# Reading a minibinder's interface with FliT

The starting design is a helical minibinder of 86 residues, set against a helical surface of the flagellar protein FliT from Paenibacillus.

Target: MAQTYQQYVQGWVDDYLDLYNFAAQLGDTHWQQEIMHTLKNKDQHVQSLLQQQLWQLFDSVNRKMLELFEQMRATQNQAEKETIREQVWELKLIRVEIVRKINAQDYYAAGI

Starting binder: MSIVEILERLLAGLRSGRMSVPEVLHILRALAAAGEGDSPEFRDALRVFEREREVFGDEDPEEDREDAITLLESLIFNAKLEAAAQ

Structure prediction before any mutation:
């Protein structure tokens, strides 16, 4: 997942650099300027994709927690219930960390 | 009024203290029951929040409010994502 994301971003940048060179060959300064503007905004595009991935991870953790809650309700074994409760608590802490990363990204983006 | 606008008003109400967590939950349940803006992500997030309150029980009102704010931010993000896909 993270490797695929980095490959997407690098491919996106490489494609636009190719277009810039093509526009230069044609002498199209307006098109070159549009491409430069897009490249200067790549950090905002990357941050948007990262934020989307962080919220999708948040949703994935929620789905796992629902599975564990269903297992907790289905079992009659109290030791198993307690183990599942501990697993849910750990996922809750991971979810807190995901939100911290989202908020830190928002603060950093506002500085750009 | 779109689902995004409704959720944003709930978030503003919760942040300002004009709305309580139980009042927000009541409206979110009504939205889900009416099928308006309803999605698997919406239902899952709401169910997780409610079951967390059942299982861990003891409510620190400040933490409860912060958790509800996070819930609304998640619902708003997903609602905006769906709107953009149309």
């Amino acid at each position: 997942m993270a490797q695929t994301y980095q490959q997407y971003v690098q491919g996106w940048v490489d494609d636009y650099l190719d277009l810039y060179n093509f526009a230069a060959q044609l002498g199209d300064t307006h098109w070159q300027q549009e491409i430069m503007h897009t490249l200067k905004n790549k950090d905002q595009h990357v941050q948007s994709l990262l934020q989307q991935q962080l919220w999708q991870l948040f949703d994935s953790v929620n789905r796992k927690m629902l599975e564990l809650f269903e297992q907790m309700r289905a079992t009659q074994n109290q030791a198993e219930k307690e183990t599942i409760r501990e697993q849910v608590w750990e996922l809750k802490l991971i979810r807190v960390e995901i939100v911290r990363k989202i908020n830190a990204q928002d603060y950093y983006a506002a500085g750009i | 009024m779109s689902i995004v606008e409704i959720l944003e008003r709930l978030l503003a109400g919760l942040r300002s203290g004009r709305m309580s967590v139980p009042e927000v939950l009541h409206i979110l349940r009504a939205l889900a029951a009416a099928g308006e803006g309803d999605s698997p992500e919406f239902r899952d997030a709401l169910r997780v929040f409610e079951r967390e309150r059942e299982v861990f029980g003891d409510e620190d009102p400040e933490e409860d409010r912060e958790d509800a704010i996070t819930l609304l931010e998640s619902l708003i993000f997903n609602a905006k994502l769906e709107a953009a896909a149309q």

The binder's helix 3 lays D44, R47 and V48 against the target's L66, and R51, E52 and V55 against the target's F69. Binder E52 also forms salt bridges with target K92 and R95, while binder F56 rests on target R85, V88 and W89. Helix 4 covers the target's W55 and F58.

Every structure and binding verdict here is computed, not measured. Each candidate makes one or more swaps in the template, the best design so far, and is compared with it.

## The two contact helices

According to the prediction, E41P+E73K binds better than the starting design, so it becomes the template. Binder position 41 still only grazes target D59, and K73 lies on target W55 as E73 did. Binder D67 loses its salt bridge to target K92. These contacts do not explain the gain, and neither swap can be credited alone.

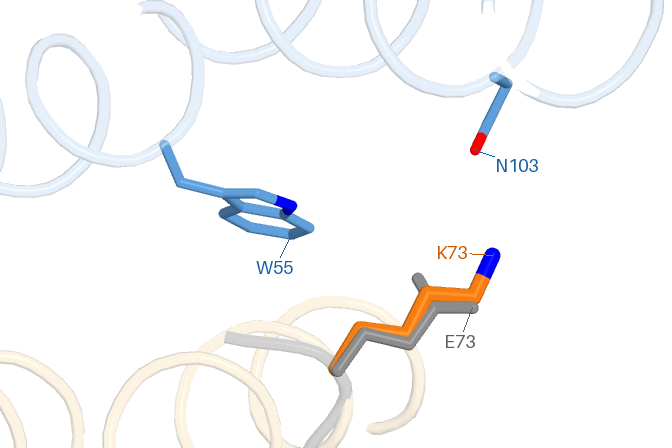
E73K near target W55 and N103, with the old side chain gray, the new one orange and target residues blue. Dashes in these pictures mark polar contacts in a single prediction; the text follows the consensus of the predictions, so the two can differ.

R51M+F77V is expected to associate less readily than the template. Methionine keeps the contact with target F69 and packs against target R73, replacing a like-charge encounter. Valine still reaches target W55 but loses target Q52. Giving up an aromatic ring may outweigh the relief from repulsion, though either swap could be responsible.

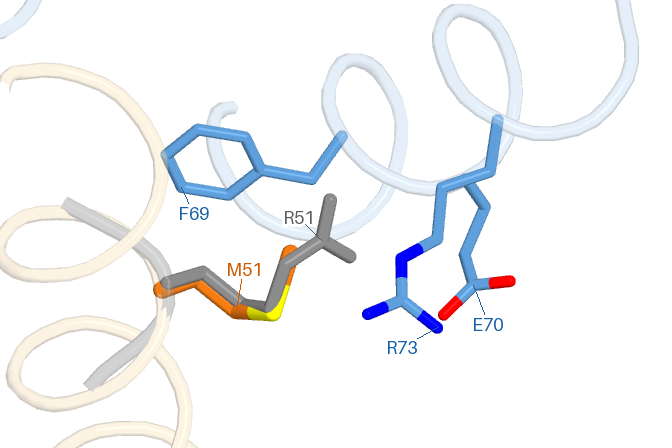
R51M beside target F69, E70 and R73.

With F56W, the binder ends up with about the same predicted binding, and the template stays. Tryptophan retains target R85, V88 and W89, exchanging contact with K92 for F69. The site appears to accommodate a larger ring without rewarding it.

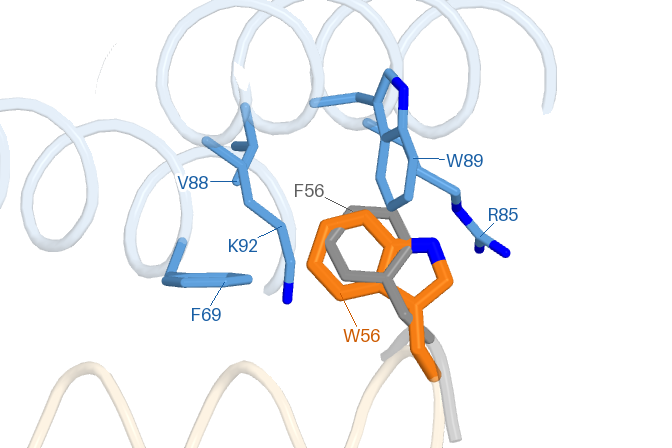
F56W among target F69, R85, V88, W89 and K92.

Introducing E52P+F77L sharply decreases the predicted affinity. No reliable bound arrangement emerges, so the new contacts cannot be read. The template's E52 lies on target M65 and F69 and pairs with target K92 and R95. Proline removes that charge and tends to disrupt a helix, making it the likelier cause, although the loss of the binder's F77 ring may contribute.

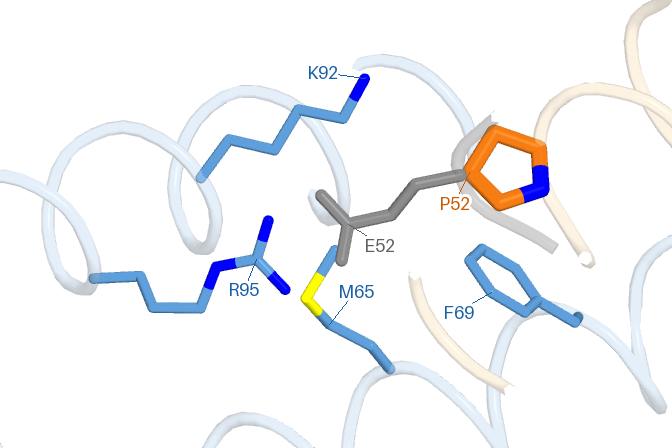
E52P with target M65, F69, K92 and R95.

V55I is predicted to bind much as the template does and is not kept. Isoleucine preserves contact with target F69 and R85, reaches M72, and makes a backbone hydrogen bond to R85. Meanwhile binder E52 leaves target F69, so gains and losses may cancel.

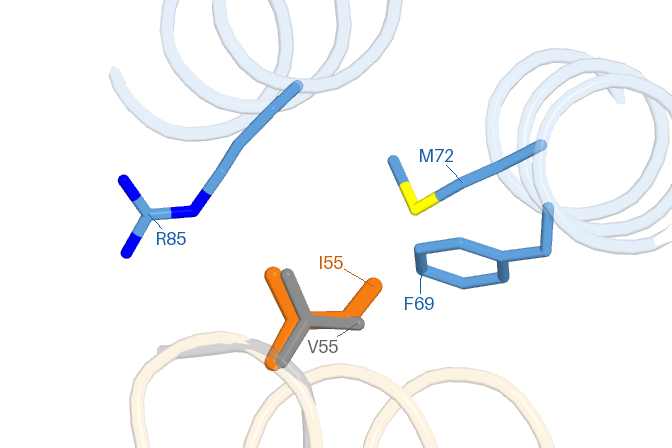
V55I beside target F69, M72 and R85.

D44S+R47N associates less readily in the model. Both original side chains lie against target L66, whereas their shorter replacements only brush it. The carbon stem of a charged residue can cover a hydrophobic neighbor, and losing that cover plausibly accounts for the decline.

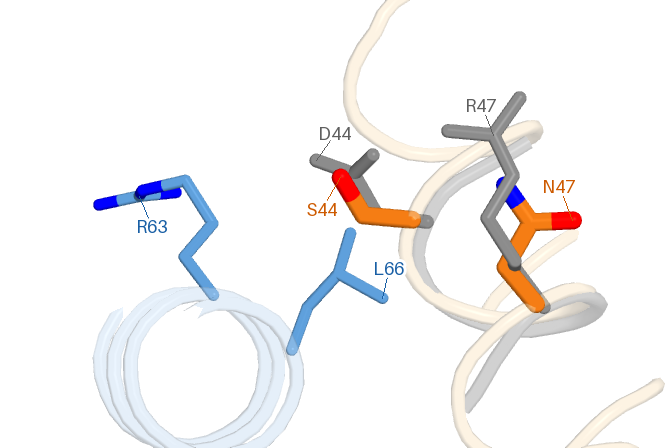
D44S+R47N near target R63 and L66.

## Helix 1 and the aromatic patches

As for G13D, predicted binding improves, and this candidate becomes the template. Neither residue at this helix 1 position makes lasting contact with the target. Replacing a flexible glycine might steady the helix, but the interface itself offers no explanation.

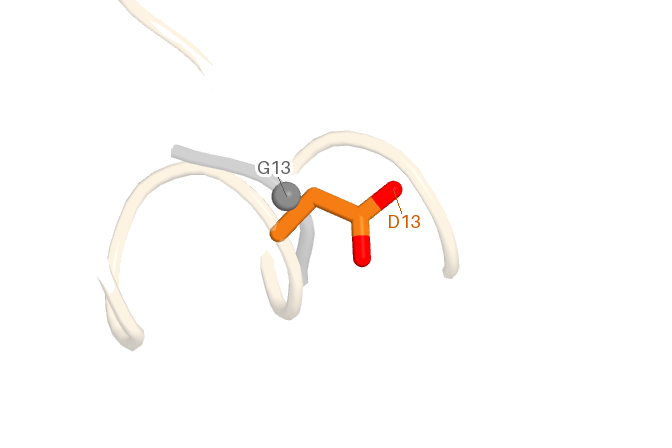
G13D, with no target residue close enough to draw.

Introducing R47K+S74G lowers the computed affinity. Lysine keeps arginine's contact with target L66, but glycine nearly loses the contacts serine makes with target W55 and F58. Binder T70 and K73 also leave those rings. This points toward the glycine, which has no side chain and favors helices poorly, without isolating it.

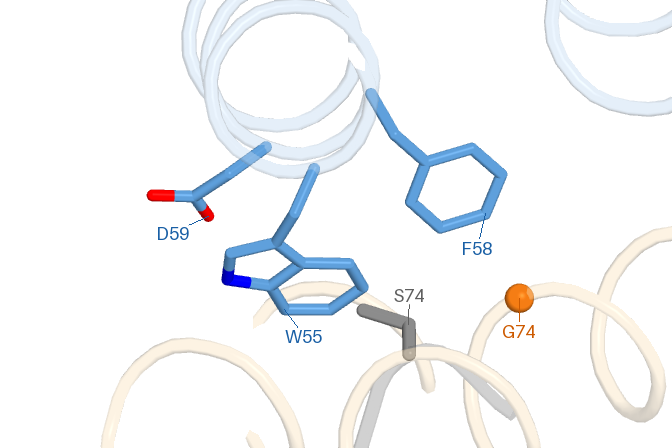
S74G beside target W55, F58 and D59.

According to the prediction, F56L binds about as well as the template, which stays unchanged. Leucine holds target V88 and W89 but lets go of R85 and K92, while binder E63 gains a salt bridge to target K92. Since tryptophan is also tolerated, hydrophobic cover of V88 and W89 seems to matter more than a particular ring.

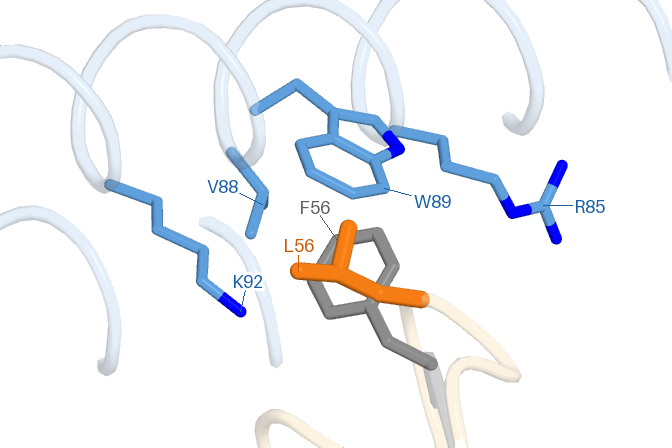
F56L with target R85, V88, W89 and K92.

## Around the target's W55 and D59

D44N+F77Y is expected to associate more readily, and both swaps carry forward. Asparagine maintains contact with target L66 while removing a negative charge near target D59. Tyrosine keeps a ring on target W55, though it loses Q52, and binder D67 pairs with target K92. Reduced repulsion or the added hydroxyl could help; this candidate cannot separate them.

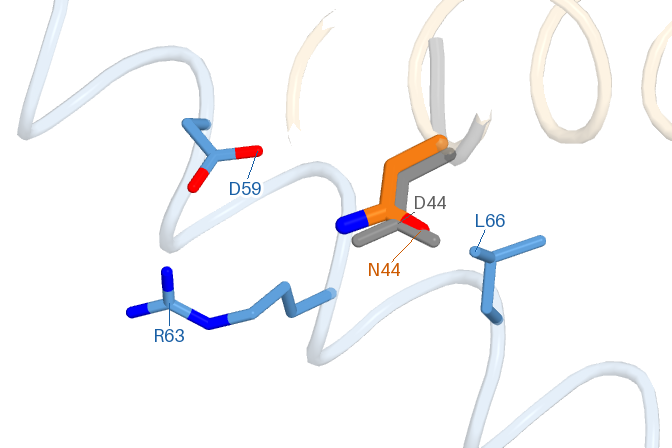
D44N near target D59, R63 and L66.

With N78H, the binder ends up binding better in the model, giving a new template. Binder N78 hydrogen-bonds to target D59 in the starting design but has no consistent contact by this stage. Histidine restores the bond, perhaps through its longer reach. Binder E59 also gains a salt bridge to target R85, so the benefit may extend beyond the swapped site.

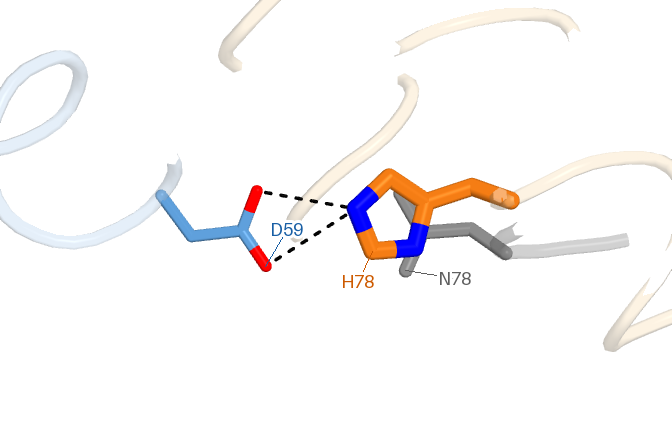
N78H beside target D59.

## The loop, helix 4 and the rim

Introducing G57P decreases the predicted affinity. Neither residue holds on to the target from this loop position, but binder E59 switches partners from target R85 to K92. Proline restricts the backbone far more than glycine does and may reshape the loop.

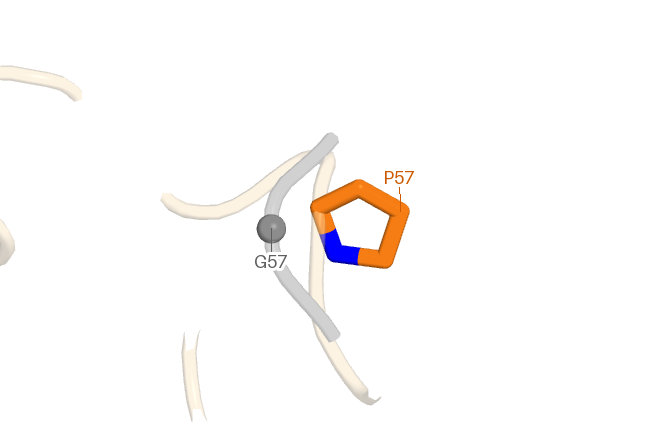
G57P, with no target residue within drawing range.

R65K+L72V is predicted to bind worse than the template. Both helix 4 positions lack sustained target contact before and after. The bridge from binder E59 to target R85 disappears while others form, leaving the cause unclear. Valine might support the binder's own fold less well than leucine.

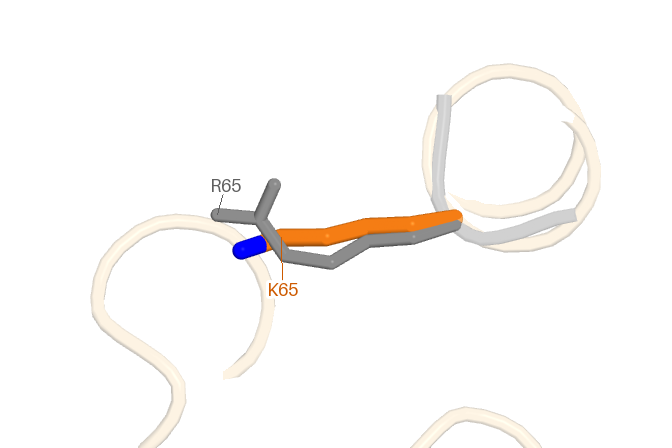
R65K, with the old binder laid onto the new pose and no target residue near enough to draw.

R51D associates less readily in the model. Aspartate still touches target F69 and adds a salt bridge to target R73, but binder P41 and E63 lose their packing on target D59 and W89, respectively. A new charge pair evidently need not improve the whole interface. Methionine here also belongs to a poorer candidate, so arginine's length or charge may suit this rim.

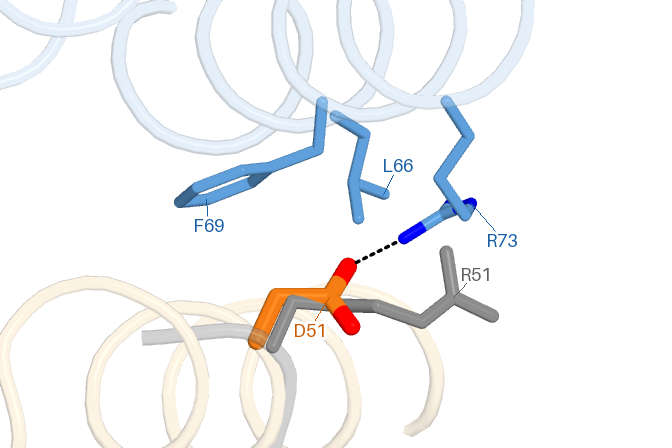
R51D beside target L66, F69 and R73.

With R51D+Y77F, predicted binding ends up worse than the template's. Aspartate again pairs with target R73, and phenylalanine keeps target W55 while regaining Q52. Because R51D is unfavorable alone, this result says little about the tyrosine's hydroxyl.

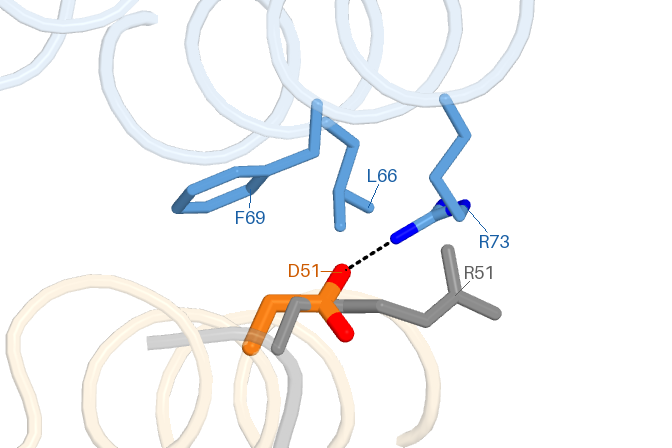
R51D in the paired candidate, with target L66, F69 and R73.

Introducing E59T reduces the computed affinity. The binder's loop glutamate forms a salt bridge with target R85, whereas the short, neutral threonine finds no regular partner. This single swap suggests that the bridge contributes, although other contacts shift too.

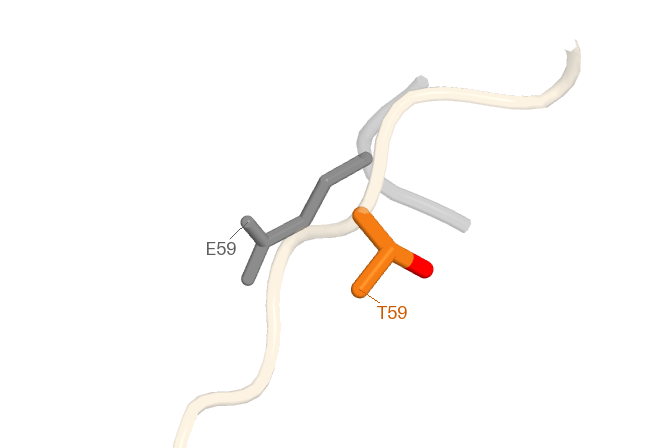
E59T, with the old binder laid onto the new pose and no target residue close enough to show.

According to the prediction, A33E+Y77F binds far worse than the template. Binder position 33, in helix 2, stays clear of the target. Phenylalanine keeps target W55 and now meets Q51 and I102, while binder D67 loses its bridge to target R95, suggesting a shifted pose. Glutamate may disturb the binder's fold, but the two effects cannot be separated.

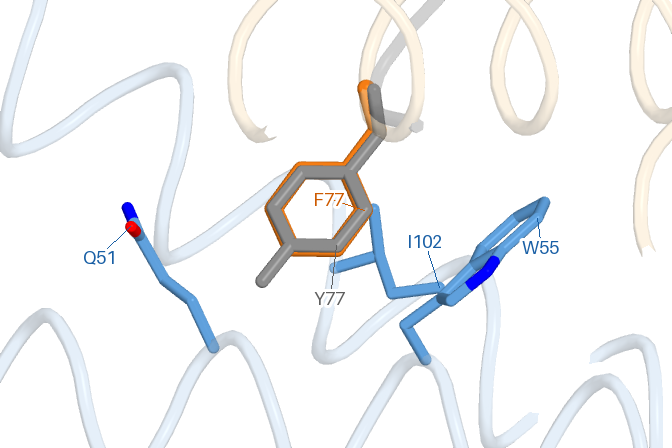
Y77F with target Q51, W55 and I102, the old binder laid onto the new pose.

## What FliT asks of a binder

The best design overall is the N78H candidate, carrying G13D+E41P+D44N+E73K+F77Y+N78H. It is predicted to bind far better than the starting design, with a confidently modelled interface.

Final binder: MSIVEILERLLADLRSGRMSVPEVLHILRALAAAGEGDSPPFRNALRVFEREREVFGDEDPEEDREDAITLLKSLIYHAKLEAAAQ

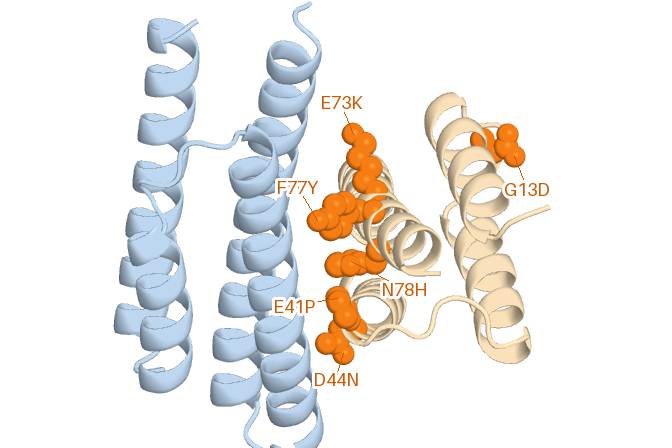
The final complex, with the target pale blue, the binder pale orange and side chains that differ from the start as orange spheres.

The predictions favor continuous cover of the target's hydrophobic surface. Binder N44, R47 and V48 cover target L66, and binder R51, E52 and V55 cover target F69. Position 55 accepts valine or isoleucine, and position 56 accepts leucine, phenylalanine or tryptophan against target V88 and W89. On helix 4, the favored arrangement puts S74 against target W55 and F58, L71 against F58, and an aromatic residue at 77 against W55. Tyrosine is the best-supported choice there, though never tested alone.

Around these patches, the predictions favor acidic side chains at binder positions 52, 59, 63 and 67, facing target R85, K92 and R95. Target D59 is served by a hydrogen bond from binder H78.

They weigh against aspartate at binder position 51, threonine at 59 and proline at 57. Paired swaps also caution against proline at 52, glycine at 74, shortening 44 and 47 together, and glutamate at 33. An added contact is worth keeping only when the predicted interface improves as a whole.